# Side-chain substitutions in a minibinder against a plasmid stabilization protein

## The starting interface

The starting design is a helical minibinder of 93 residues, directed against a plasmid stabilization protein from Candidatus Gottesmanbacteria. All structures and binding effects are computed, not measured.

Target sequence: MRIFLSSSYIRAYKRKIRKNSQRAVTIKEKIKVFQTNPTNPILSLHKLKDEKQDVWSFSLERNLRILFVHIPEGVLFIHIGTHDEVY

Starting design: MELTEEEKKLMEKVSKMDPEEFKEFAKTKDPEVKKKMLYKVFIWLADRIGDLFEEKIKAKKSKEYKEALELASKLKRKISILEEVKKLIAELN

Folding the sequences together gives this model.
């Protein structure tokens, strides 16, 4: 599964790791889990509120999630934020 | 992603459409040009959706809850257009 990064994701990502370099390591590890098996229970994969829309999220750490959409070539990450920031 | 001035005008026009308007707009394009255009629209729109999530976060942090609700409605509409664009891309494959 290929992962593509939007400009908005990259900007949000940089903000999230600016004062927490260890977070970048955690994010990388969880993205590898996602690439191997996106339905792994530790990721808590689910669609956002509107079940008819293809915006999904998975967990990176207790209070940090990635938002993504499906594309023919794989997935496009569009945002990264806390639970309260996303929902 | 760098866009020409014509492409920027197109993205602004698309951002104002509802899904049905976009579907009608897309019908008239040459298939190969349409496919490339639809991919550009998809990426641009996904980026704008990401930015809107950030705007909603800022509104919530400032306790501007009415603005946050309006942004949530705007997100819903743009995600619906994103789904239509994705459907049209799939029809060309």
């Amino acid at each position: 599964m290929r992962i593509f990064l939007s400009s908005s994701y990259i900007r949000a990502y940089k903000r999230k790791i600016r004062k927490n370099s260890q977070r970048a390591v955690t994010i990388k590890e969880k993205i590898k889990v996602f690439q191997t098996n996106p339905t792994n229970p530790i990721l808590s994969l689910h669609k956002l509120k509107d079940e008819k829309q293809d915006v999904w999220s998975f967990s990176l750490e207790r209070n940090l999630r990635i938002l993504f959409v499906h594309i023919p070539e794989g997935v496009l990450f569009i945002h990264i934020g806390t639970h309260d920031e996303v929902y | 992603m760098e866009l020409t001035e014509e492409e920027k005008k197109l993205m602004e026009k698309v951002s104002k459409m509802d899904p049905e308007e976009f579907k009608e707009f897309a019908k008239t394009k040459d298939p190969e040009v349409k496919k490339k255009m639809l991919y550009k629209v998809f990426i641009w729109l996904a980026d704008r959706i990401g930015d809107l999530f950030e705007e909603k976060i800022k509104a919530k942090k400032s306790k501007e809850y009415k603005e946050a609700l309006e942004l949530a409605s705007k997100l819903k509409r743009k995600i619906s257009i994103l789904e239509e664009v994705k459907k049209l891309i799939a029809e060309l494959n």

The binder rests on the target through helices 3 and 4. On helix 3, Phe42 lies against target Val69 and Ile71, and Phe53 against target Leu48, Leu67 and His79. Binder Asp47 hydrogen-bonds to target Ser7 and Ser8, while binder Asp51, Glu54 and Lys61 form salt bridges with target Arg11, Arg15 and Glu85, respectively. Helix 4 follows the target loop containing Gln53, Asp54 and Val55.

## Helices 3 and 4 across the target's strands

The double mutant D51M/L82F underperforms the starting design in silico and has no reliably predicted binding mode. Methionine on helix 3 cannot keep Asp51's salt bridge to target Arg11, and phenylalanine adds bulk on helix 4 where Leu82 grazes target Val69. Either could be responsible.

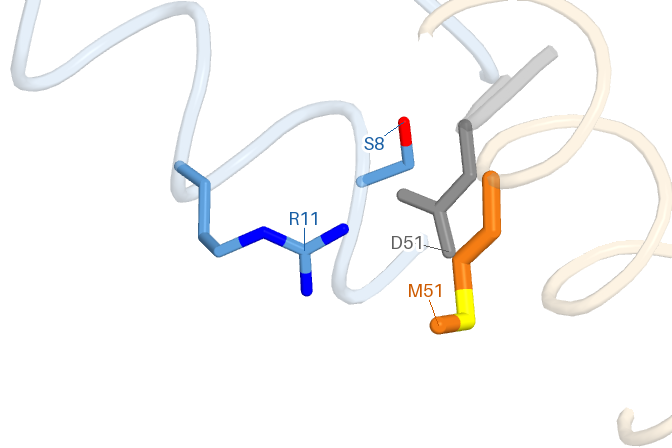
D51M is shown near target Ser8 and Arg11, with the old side chain gray, the new one orange and target residues blue. Each close-up shows one of several predicted models, with close polar atoms joined by dashes; some don't hold up in repeat predictions, and the text doesn't count them.

Y39E/K76R performs on a par with the starting design, which remains the running best. On helix 3, Glu39 gives up the tyrosine's faint contact with target Pro72 and Glu73. On helix 4, Arg76 brushes target Glu51, and the position's backbone hydrogen bond to target Gln53 disappears. Gains elsewhere, including binder Ala46 against target Leu76, may offset the losses.

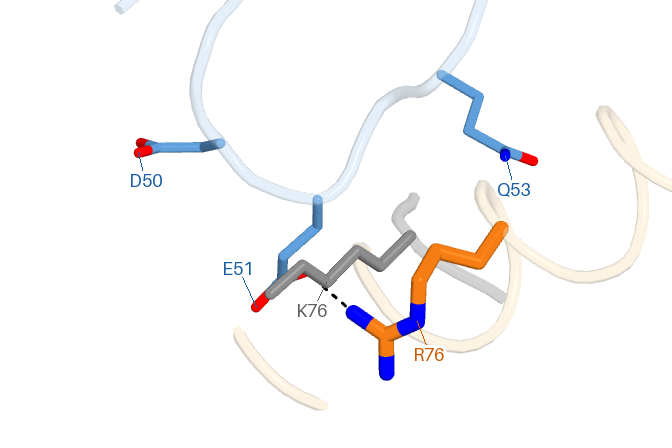
K76R is shown with target Asp50, Glu51 and Gln53.

I49F, on helix 3, also makes little computed difference. Ile49 only just reaches target Ile78, whereas the larger ring settles against both Val55 and Ile78. The binder shifts, however, and trades several other contacts, so the added hydrophobic packing brings no evident net benefit.

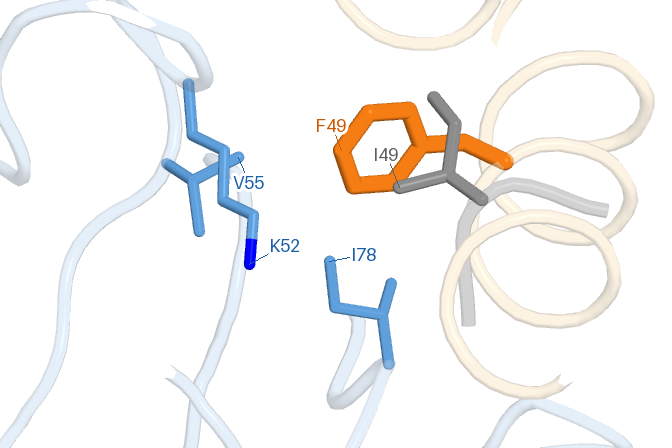
I49F is shown with target Lys52, Val55 and Ile78.

With G50H, the binder underperforms in silico and can no longer be placed with confidence. Gly50 sits on helix 3, close to target Ser8, Ile78 and His79. The helix probably approaches too closely here to leave room for an imidazole ring.

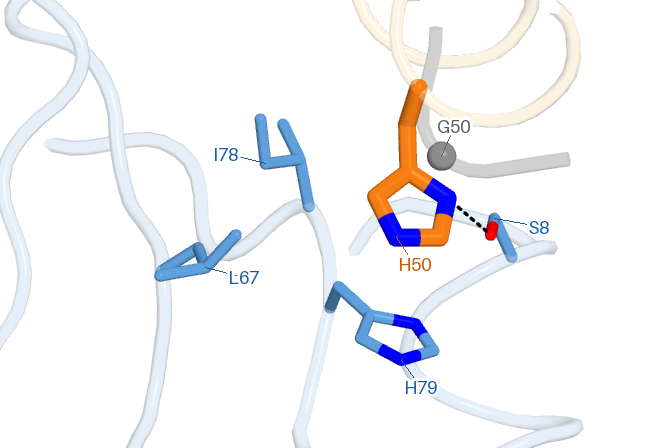
G50H is shown among target Ser8, Leu67, Ile78 and His79.

Y39M roughly matches the running best and is not kept. The tyrosine makes only glancing contact with target Pro72 and Glu73, and methionine retains a similar touch on Glu73. Binder Lys86 loses its hydrogen bond to the backbone of target His70 at no apparent cost.

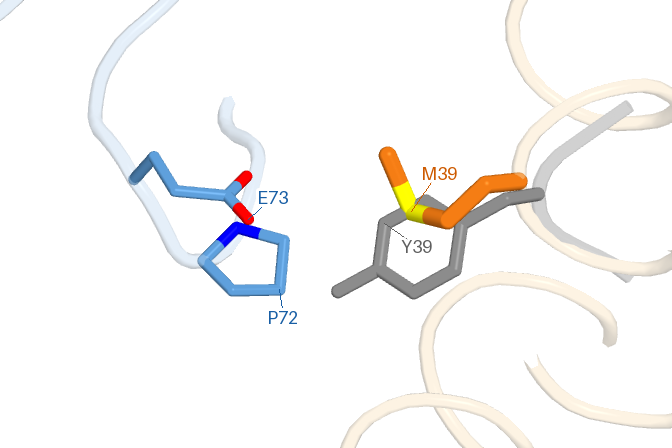
Y39M is shown beside target Pro72 and Glu73.

The helix 3 pair G50H/K56V underperforms in silico, yielding no dependable model of the complex. Lys56 has only marginal contact with target Val86 and Tyr87, and shortening it to valine does not make up for the presumed crowding by histidine.

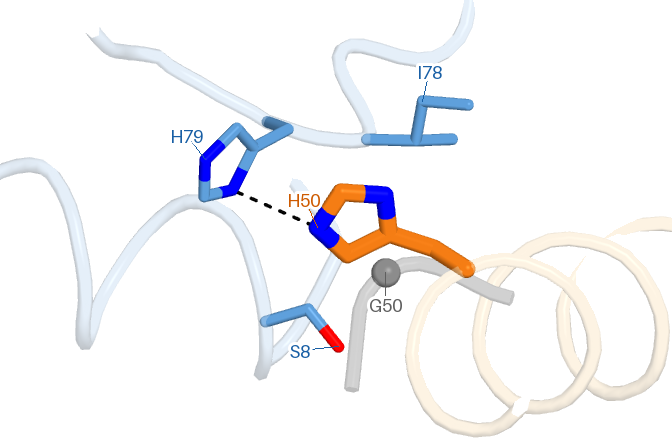
G50H is shown with target Ser8, Ile78 and His79.

F53R/K76R likewise underperforms in silico, with the binder's placement uncertain. Arg53 brings a charge to the largely nonpolar site that Phe53 occupies between target Leu48, Leu67 and His79. Because K76R is tolerated alongside Y39E, loss of the aromatic ring is the likelier cause.

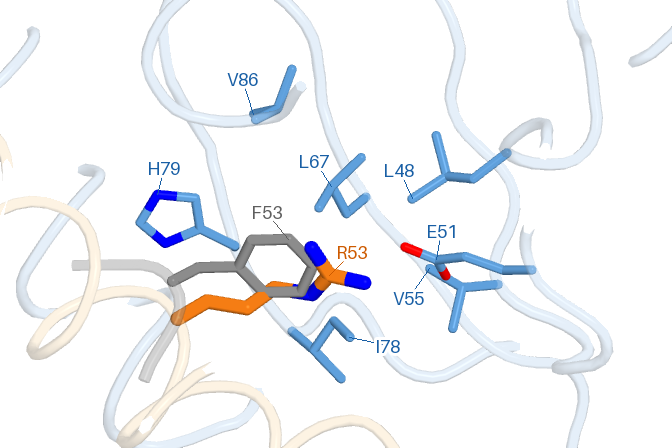
F53R is shown with surrounding target residues, including Leu48, Leu67 and His79.

## The target's Asp54 loop and Arg15

E83H, on helix 4, outperforms the starting design in silico by a wide margin and becomes the running best. Glu83 hydrogen-bonds to the backbone of target Asp54 but holds its negative charge near that residue's carboxylate. His83 hydrogen-bonds to the Asp54 side chain and the backbone of target Lys52, and rests against both residues. Replacing repulsion with a hydrogen bond plausibly explains the gain. Helix 4 loses hydrogen bonds to target Gln53 and His70, while binder Ile43 gains contact with target Leu76 and binder Asp47 adds bonds to target Ser6 and Ser8.

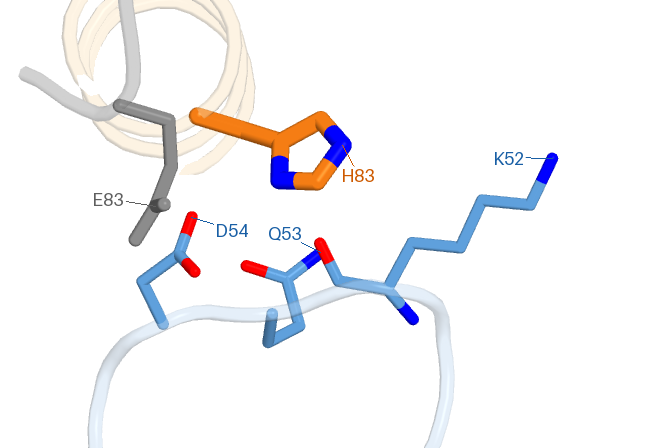
E83H is shown against target Lys52, Gln53 and Asp54.

Adding E54D on helix 3 leaves predicted performance essentially unchanged, and it is not retained. The shorter aspartate no longer lies along target Arg15 but preserves the salt bridge, which appears sufficient here.

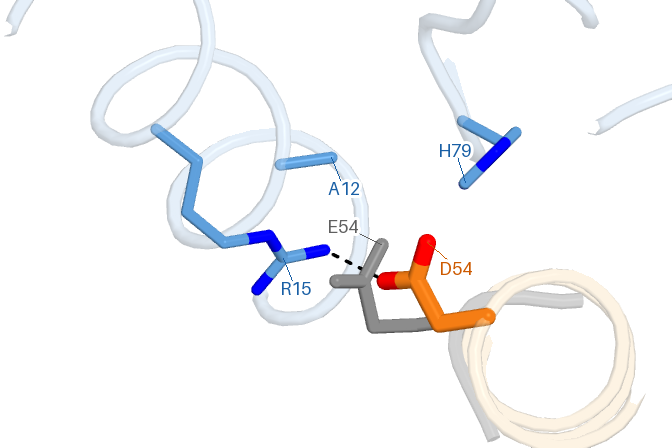
E54D is shown with target Ala12, Arg15 and His79.

A46L/I79R severely underperforms the running best in silico. On helix 3, Leu46 presses against target Ile71 and Leu76, where alanine only skims the surface. On helix 4, Arg79 keeps the isoleucine's contact with target Gln53 and adds a hydrogen bond to its backbone. Yet the binder moves, and its Tyr39, Phe42 and Ile43 lose interactions with target Glu73, Val69 and Leu76, respectively. One or both larger side chains may push helix 3 out of position.

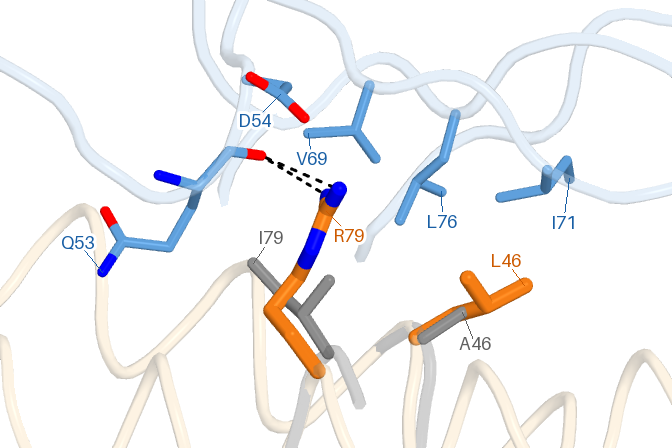
A46L/I79R is shown with target Gln53, Asp54, Val69, Ile71 and Leu76, with the old binder superimposed on the new pose.

## The target's Pro72 loop and the length of binder helix 3

In silico, I89Y outperforms the running best, and it is carried forward with E83H. Ile89, near the end of helix 4, has no persistent contact with the target, whereas tyrosine reaches target Pro72. Aromatic rings sit favorably against proline, which may account for the improvement. Binder Tyr39 also gains packing against the adjacent target Glu73.

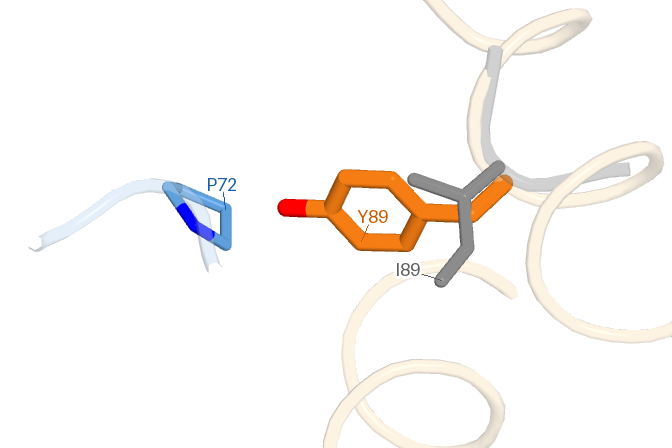
I89Y is shown beside target Pro72.

R48A, on helix 3, underperforms this new running best in silico. Neither side chain steadily touches the target in this background, so direct contacts do not explain the result. Binder Ile43 does lose contact with target Leu76, suggesting an indirect effect.

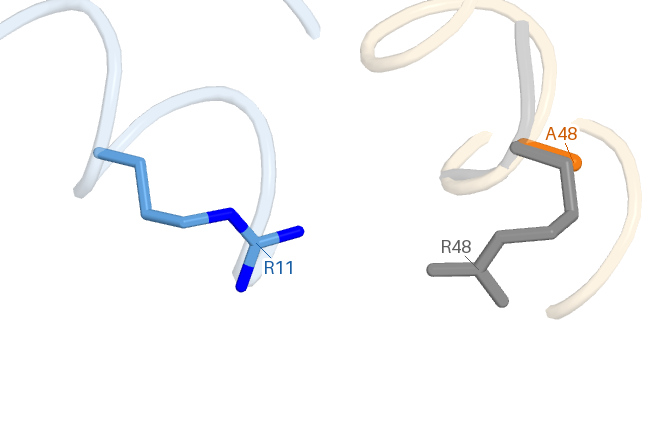
R48A is shown with target Arg11.

The mutant E54L/L82P underperforms heavily in silico, and no trustworthy binding mode emerges. Leucine cannot reproduce Glu54's salt bridge to target Arg15. Proline replaces a leucine lightly touching target Asp54, Val55 and Val69 and, lacking a backbone amide hydrogen, probably distorts helix 4. The two effects cannot be separated.

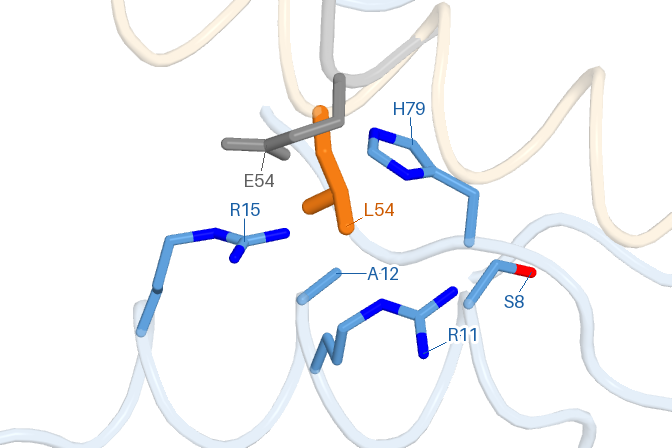
E54L is shown with target Ser8, Arg11, Ala12, Arg15 and His79, with the mutant superimposed on the earlier design's pose.

Y39L/G50R also underperforms by a large margin in silico. Leu39 meets target Phe4 in place of the tyrosine's partners, Pro72 and Glu73. Arg50 lies against target Ser8 and His79 and hydrogen-bonds to the backbone of target Glu85, but the binder is displaced and its Phe53 leaves target Leu48, Leu67 and His79. This fits a lack of room at position 50, although Y39L may contribute.

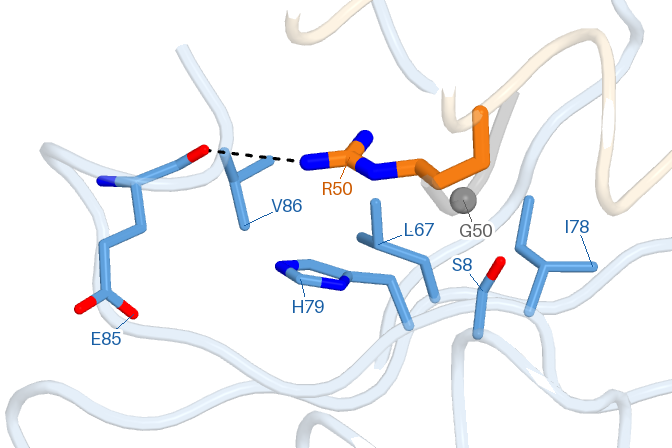
G50R is shown with nearby target residues, including Ser8, His79 and Glu85.

Combining substitutions as E54D/L82I gives a mutant that greatly underperforms in silico. Binder Asp54 keeps the salt bridge to target Arg15, while Ile82 loses the leucine's light contacts with the target. These small changes hardly explain the size of the drop. Since E54D alone is neutral in an earlier background, suspicion falls on the β-branched isoleucine, which may fit helix 4 less well.

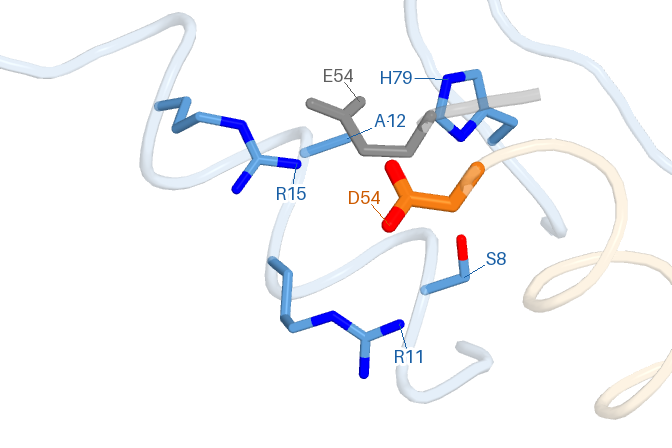
E54D is shown with target Ser8, Arg11, Ala12, Arg15 and His79.

E54H/I79L outperforms the running best in silico, and both substitutions are kept. His54 stays against target Arg15, exchanging the salt bridge for a hydrogen bond. Leu79 rests on target Gln53, which Ile79 only brushes in this background. Along helix 3, the Gly50 backbone gains a hydrogen bond to target His79 and Ile57 reaches target Asp84, although binder Lys61 loses its salt bridge to target Glu85. A closer fit may outweigh the lost charge pairs, but neither substitution can be credited alone.

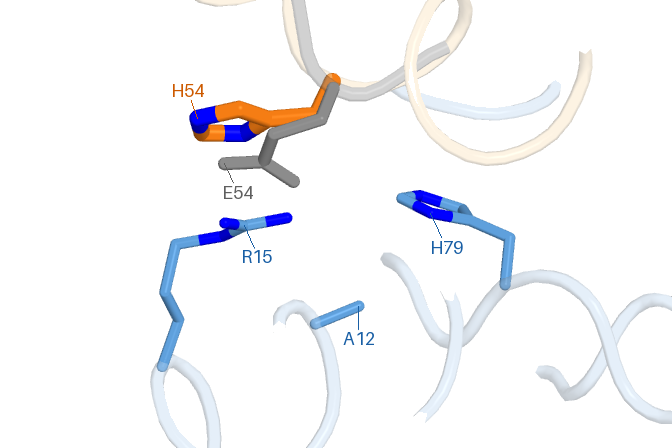
E54H is shown with target Ala12, Arg15 and His79.

On this background, Y39M strongly underperforms in silico. Methionine keeps contact with target Pro72 but loses the tyrosine's packing and hydrogen bond with target Glu73, and binder Ile43 parts from target Leu76. The same substitution is neutral in the starting design, probably because Tyr39 is scarcely engaged there and has little to lose.

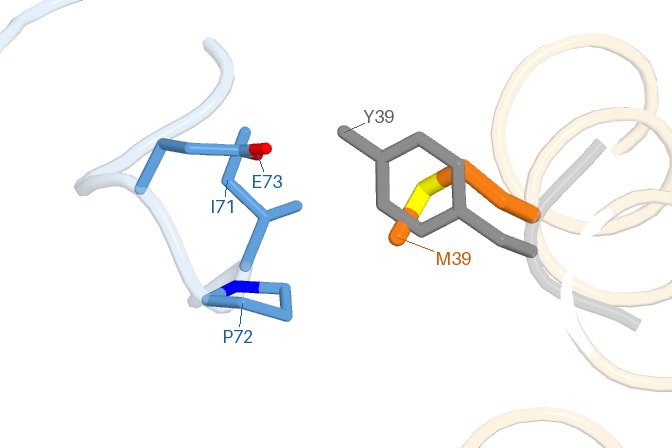
Y39M is shown with target Ile71, Pro72 and Glu73.

## The interface as a whole

The best design overall is E54H/I79L/E83H/I89Y. It far outperforms the starting design in silico, and its interface is predicted with confidence.

Final design: MELTEEEKKLMEKVSKMDPEEFKEFAKTKDPEVKKKMLYKVFIWLADRIGDLFHEKIKAKKSKEYKEALELASKLKRKLSILHEVKKLYAELN

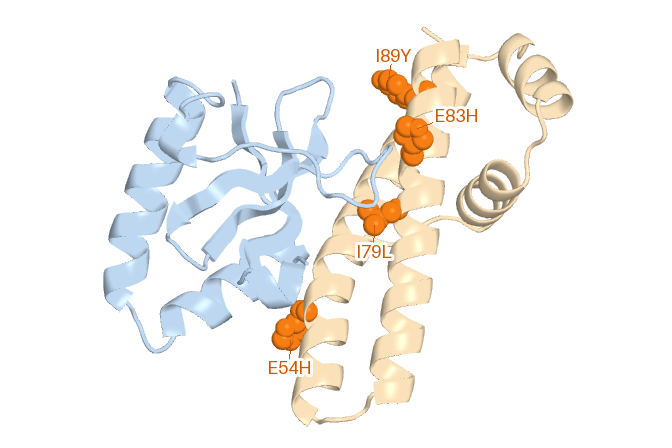
The whole final complex is shown with the target pale blue, the binder pale orange and the side chains that differ from the start as orange spheres.

The predictions favor a helix 3 that lays hydrophobic side chains across the target's strands: Phe42 on target Val69 and Ile71, Ile43 on target Leu76, and Phe53 among target Leu48, Leu67, His79 and Val86. Glycine at binder position 50 appears to permit this close approach. Alongside, binder Asp47 and Asp51 supply carboxylates for target Ser6 to Ser8 and Arg11, and binder position 54 suits a polar partner for target Arg15, either an acid or histidine.

At the target's Lys52 to Asp54 loop, the favored binder offers histidine at 83, lysine at 86 and an aliphatic side chain at 79. At target Pro72 and Glu73, it offers tyrosines at 39 and 89.

The predictions argue against an acid facing target Asp54, bulk at binder position 50, and trimming binder Arg48 to alanine or replacing an engaged Tyr39. More tentatively, because the evidence comes from double mutants, they favor leaving binder Ala46, Asp51, Phe53 and Leu82 unchanged.